The target was ArdA, an antirestriction protein from Paenibacillus flagellatus. Its binding site lay mostly along β-strands, with a helix and loops at the margins, and mixed aromatic and aliphatic side chains with acidic ones.

The target sequence, possibly a single domain of the protein, was: MVEIKVYISNLAKYNDGELVGDWITLPTDSEILESFIEKILGEDDEYAIHDYEAFFSIYEFDNPYKLNELLQQLKSYDSRLIQSLFYNLSSLEDVLRVLGSGEYSCYYDMESMQDVGL

The binder, a 123-residue nanobody, started as: QVQLVETGGGLVQAGGSLRLSCAASGSTISTYLMGWFRQAPGKEREFVATIFPGGHHSYYADSVKGRFTISRDNGKNMVYLQMHSLKPEDTAIYYCAALRLRVRSKLSEPDYWGQGTQVTVSS

Residues are numbered sequentially along each chain, without antibody conventions. All structures and binding effects described here were computed, and none was measured.

At the start, the binder's CDR2 loop sat against target Y7, Y14, H50, D51 and Y52. CDR3 ran beside target G17 to G21, pairing backbone to backbone with the strand there, and CDR1 reached target L19. Each candidate was made from the best design so far, the incumbent, and judged against it.

The model suggested that R102M left affinity for the target about where it was. In this CDR3 position, arginine and methionine alike only grazed target Y7, L19 and G21, so the positive charge probably contributed little. The starting design remained the incumbent.

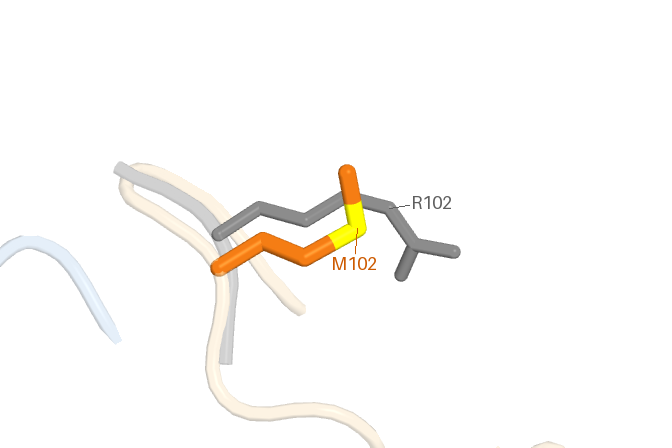
R102M is shown with the old side chain gray and the new one orange; target residues, blue in the close-ups, are too distant to appear here. Throughout, dashed lines are the polar contacts of just the one model drawn; the text follows the consensus of the predictions, so the two can differ.

In simulations of the complex, the L33I variant was predicted to bind less favorably than the incumbent. The CDR1 leucine had rested on target L19, whereas the isoleucine variant could not be placed reliably. The side chains are equal in size, so branching closer to the backbone may have spoiled the fit. Leucine stayed.

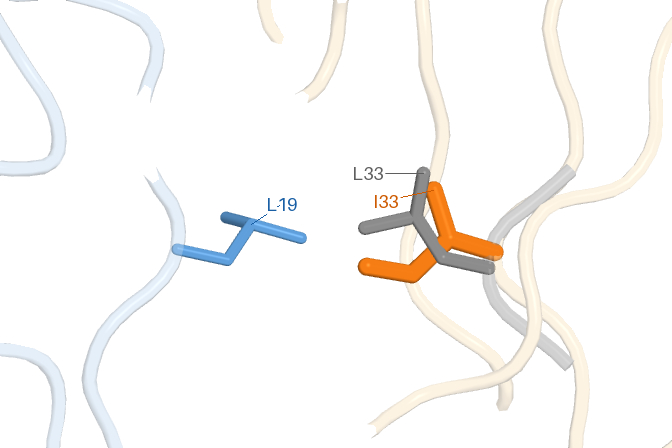
L33I is shown beside target L19.

Following L101F, the complex was predicted to be far less stable. Binder L101, in CDR3, had lain against target Y7, and no dependable arrangement emerged with phenylalanine. Aromatic rings often pack well together, but this space may have been too tight for a larger, rigid side chain. The replacement was dropped.

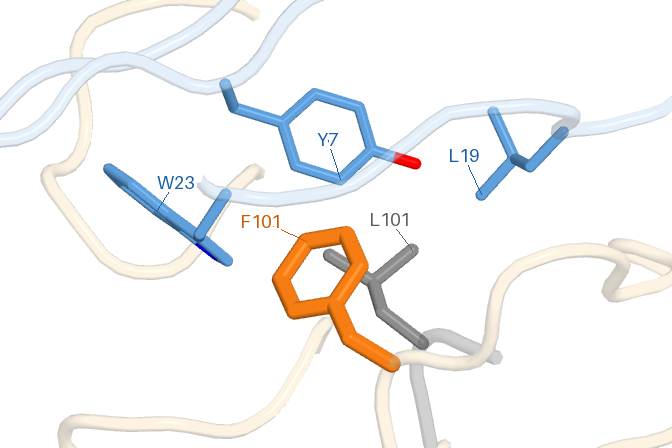
L101F is shown with target Y7, L19 and W23.

Together, H56G and R104S were a large loss for predicted binding, and neither was kept. In CDR2, H56 had contacted target D51 and Y52 and hydrogen-bonded to the latter. In CDR3, R104 had formed a salt bridge with target E18 and leaned on V20. Shrinking both side chains left the binder's position uncertain, and this candidate could not separate their effects.

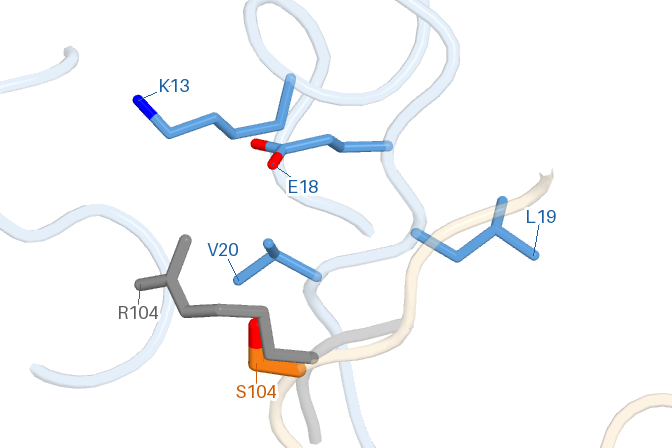
R104S is shown with target K13, E18, L19 and V20.

Computed binding after H56Y was weaker. The binder's new tyrosine still lay against target Y52, but it lacked histidine's hydrogen bond to that residue and its contact with target D51. An aromatic ring alone was apparently not enough, perhaps because histidine's ring nitrogens offered better bonding geometry. Histidine was retained.

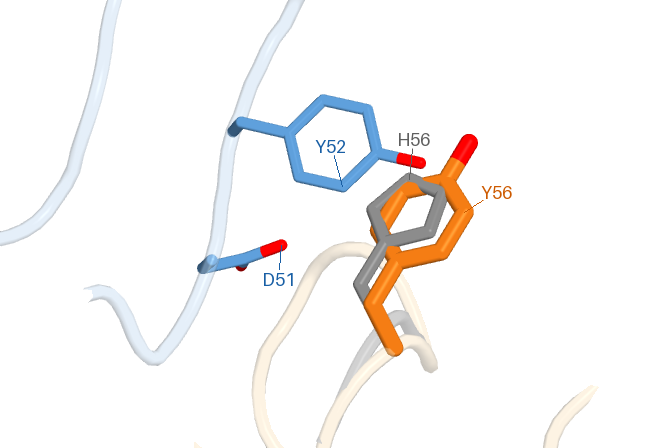
H56Y is shown with target D51 and Y52.

The model suggested that T50D with R104E raised affinity. In CDR2, T50 had made no lasting target contact, whereas the aspartate hydrogen-bonded to target Y14, which lost its bond to binder H57. Binder E104 gave up the salt bridge to target E18 but stayed against V20, and binder L99 came to rest on target L19. A carboxylate is a good acceptor for a tyrosine hydroxyl, which might explain the gain, although neither replacement was tested alone. Both entered the new incumbent.

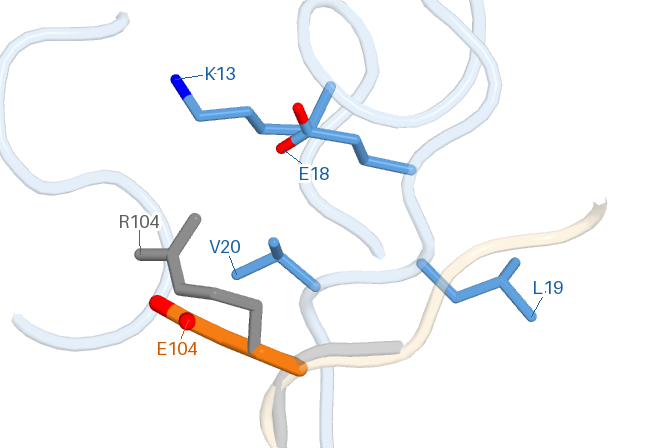
R104E is shown with target K13, E18, L19 and V20.

In simulations, the H57Y variant was computed to bind less favorably than this incumbent, and it was set aside. The CDR2 histidine had touched target Y14 and H50, while tyrosine touched H50 and E60. Binder F52 gained contact with target L19, and binder L107 with target Y14, but binder L33 and L99 left L19 and binder H56 left target D51. The longer ring seemed to shift the seating of the whole interface.

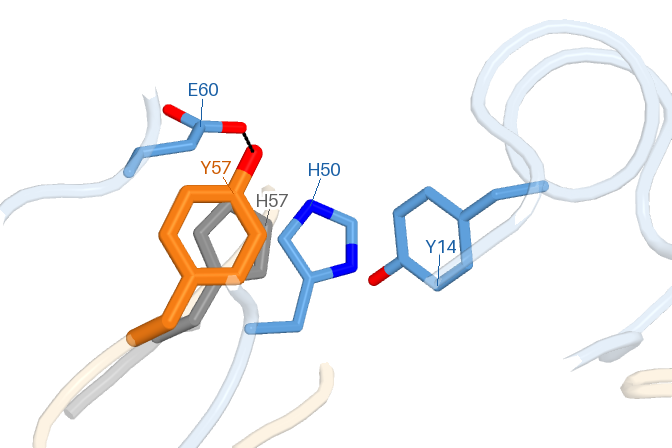
H57Y is shown with target Y14, H50 and E60.

Following H56G on its own, the modelled complex was far less stable and had no well-defined arrangement. Glycine removed the side chain that had engaged target D51 and Y52, and may also have loosened CDR2. This replacement could therefore have accounted for the earlier loss alongside R104S, though the serine's own effect remained unknown. The incumbent stood.

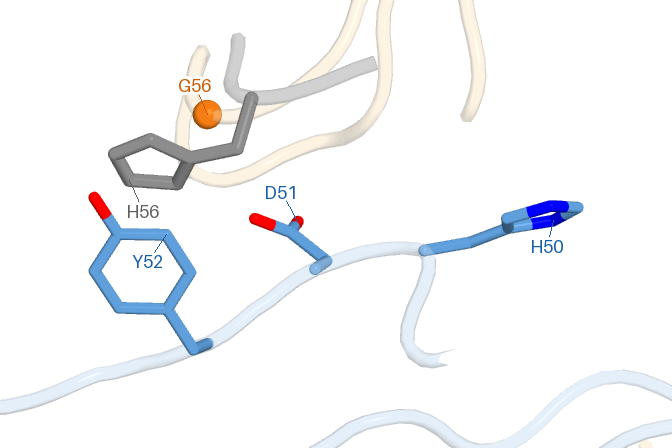
H56G is shown with target H50, D51 and Y52.

H57N was a large loss for computed binding and was discarded. Asparagine can mimic some of histidine's hydrogen bonding, but it lacks the ring that had rested on target Y14 and H50, and the variant's placement was unreliable. With tyrosine also falling short, binder position 57 appeared to favor histidine's particular size and polarity.

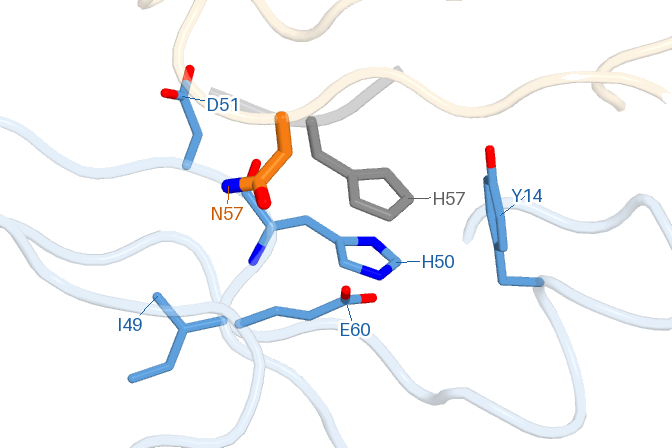
H57N is shown with target Y14, I49, H50, D51 and E60.

Predicted binding after F52Y was weaker. Binder F52, in CDR2, had nestled among target Y7, Y14, H50 and D51, and the new tyrosine kept all of these except Y14. Target Y14 also switched its hydrogen bond from binder D50 to H57, while binder L33 and L99 lost touch with target L19. The added hydroxyl was probably awkward to accommodate in so snug a space. Phenylalanine stayed.

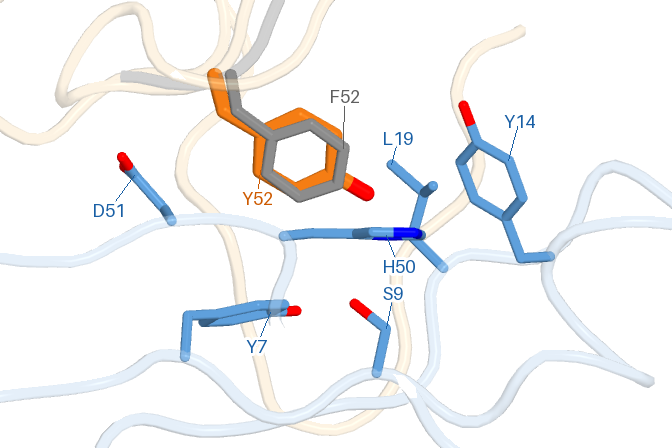
F52Y is shown with target Y7, S9, Y14, L19, H50 and D51.

The model suggested that L101R left affinity far lower than before. Leucine's contact with target Y7 gave way to a complex too uncertain to interpret, and the candidate was dropped. Since both a long, charged side chain and an aromatic one had fared badly, binder position 101 seemed to suit a compact aliphatic group.

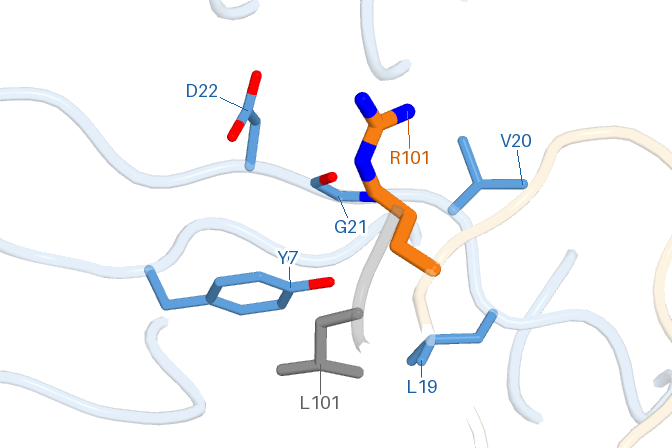
L101R is shown with target Y7, L19, V20, G21 and D22.

In simulations, the F52T variant was predicted to bind far less favorably than the incumbent and found no convincing position on the target. Small, polar threonine presumably could not fill the space that phenylalanine had occupied among target Y7, Y14, H50 and D51. Removing the ring cost more than adding a hydroxyl to it had, and the incumbent was unchanged.

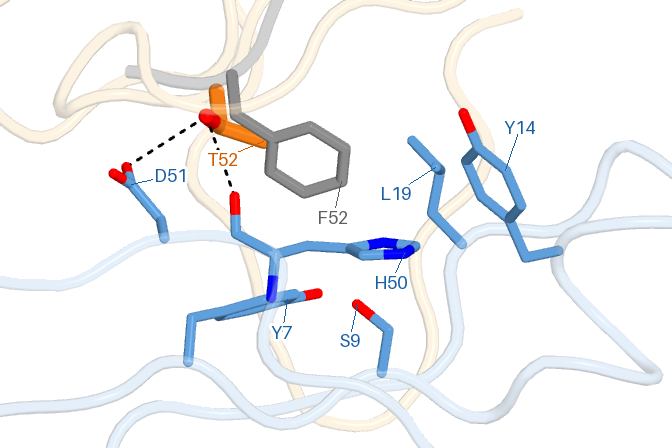
F52T is shown with target Y7, S9, Y14, L19, H50 and D51.

Following S105I, the complex was predicted to be much less stable, so serine was kept. This CDR3 residue had sat against target L19, their backbones joined by a hydrogen bond. Isoleucine has the same backbone groups, but its bulky, branched side chain may have prevented the close approach they need. The variant's structure was too uncertain to confirm this.

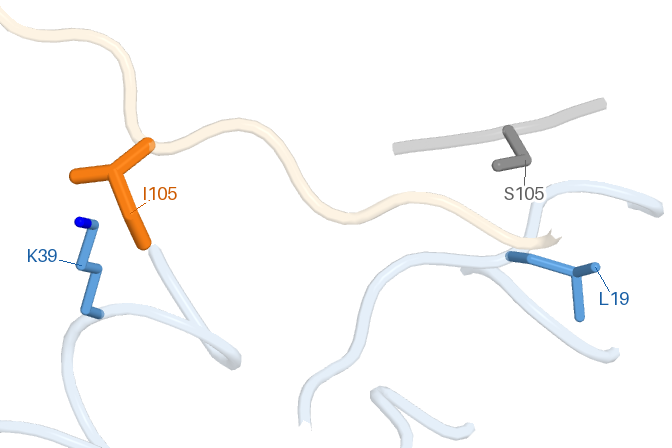
S105I is shown laid onto the earlier design's pose, with target L19 and K39.

The pair F52L and G54K was a large loss for modelled binding, with no trustworthy placement of the binder. Leucine removed the ring lodged among target Y7, Y14, H50 and D51, while lysine replaced a CDR2 glycine whose backbone had hydrogen-bonded to D51. Any attraction between lysine and that acidic neighborhood did not save the candidate. Either replacement, or both, could have been responsible, and neither went forward.

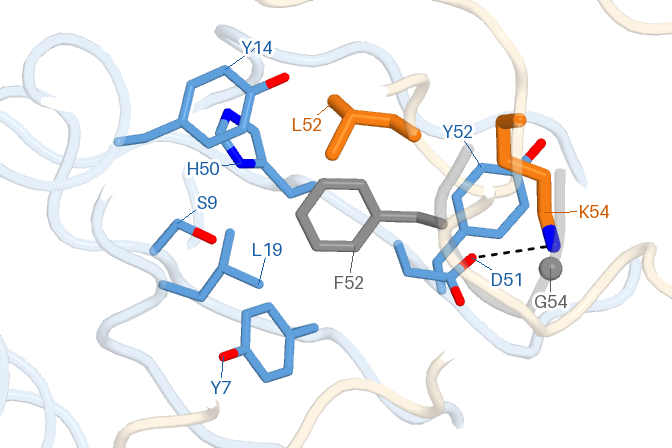
F52L and G54K are shown with target Y7, S9, Y14, L19, H50, D51 and Y52.

Binding after L107M was predicted to be stronger. The CDR3 leucine had lain against target G17 and L19 and shared a backbone hydrogen bond with G17, whereas methionine only brushed L19. Binder H57 took over the hydrogen bond to target Y14 from binder D50 but stopped packing against that tyrosine, and binder L99 left target L19. These contacts did not explain the improvement. The candidate became the incumbent, carrying T50D and R104E with it.

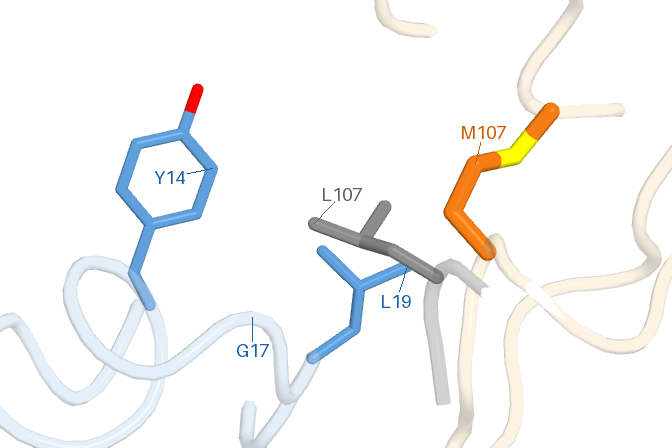
L107M is shown with target Y14, G17 and L19.

The model suggested that G54F left affinity higher than before. Phenylalanine preserved glycine's backbone hydrogen bond to target D51 and spread across target W23, D51, Y52 and E53. Binder H56 gained a backbone hydrogen bond to target D51, although binder L33 and L101 eased away from target L19. The ring probably helped by covering a partly aromatic surface that glycine had left bare. The replacement joined the incumbent.

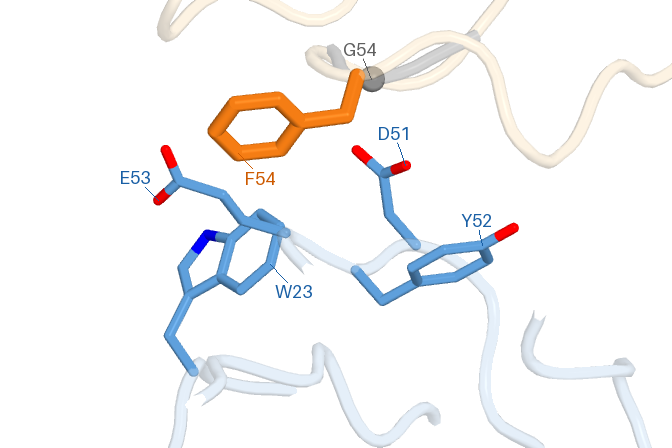
G54F is shown with target W23, D51, Y52 and E53.

From the simulations, the L33E variant was expected to bind far less favorably than the incumbent. The CDR1 leucine by then only skimmed target L19, while glutamate pressed against it. Binder H57, L101 and E104 also gained contact with target Y14, L19 and V20, respectively. The added contacts did not account for the loss, but holding a charge against a hydrophobic side chain, partly shielded from water, may have been costly. The replacement was rejected.

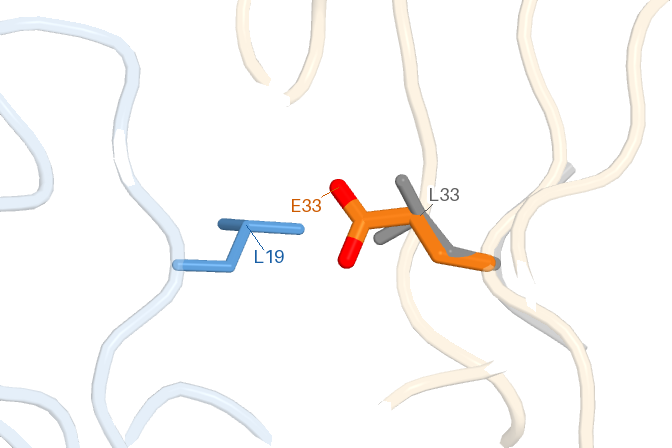
L33E is shown beside target L19.

The best design overall carried T50D, G54F, R104E and L107M. It was predicted to bind far better than the starting nanobody, and its interface was modelled with confidence.

Its sequence was: QVQLVETGGGLVQAGGSLRLSCAASGSTISTYLMGWFRQAPGKEREFVADIFPFGHHSYYADSVKGRFTISRDNGKNMVYLQMHSLKPEDTAIYYCAALRLRVESKMSEPDYWGQGTQVTVSS

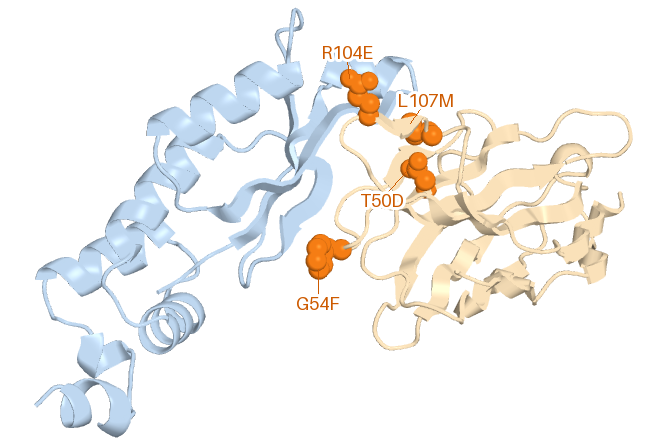
The whole final complex is shown with the target pale blue, the binder pale orange and the side chains that differ from the start as orange spheres.

Taken together, the predictions favored a CDR2 rich in rings, each matched to its place. Binder position 52 preferred phenylalanine against target Y7, H50 and D51, and position 54 gained from phenylalanine over target W23 and D51 to E53. Histidine was the best residue tried at binder position 56, bonding to target D51 and Y52, and at position 57, bonding to target Y14 and resting on H50. Binder P53 and Y59 touched target W23 and Y14, respectively, but were never varied.

In CDR3, the favored design paired the backbones of V103 and S105 with target G21 and L19. The predictions preferred a small side chain at binder position 105, leucine at 101 against target Y7, and methionine at 107, which in the final complex lay on target Y14, G17 and L19. Acidic residues at binder positions 50 and 104 were favored as a pair, though neither kept a steady target contact in the end. The arginines at binder positions 102 and 104 appeared dispensable.

The predictions argued against removing the rings at binder positions 52, 56 and 57 or exchanging them for tyrosine. They also disfavored phenylalanine or arginine at 101, isoleucine at 33 or 105, and a negative charge at 33 beside target L19.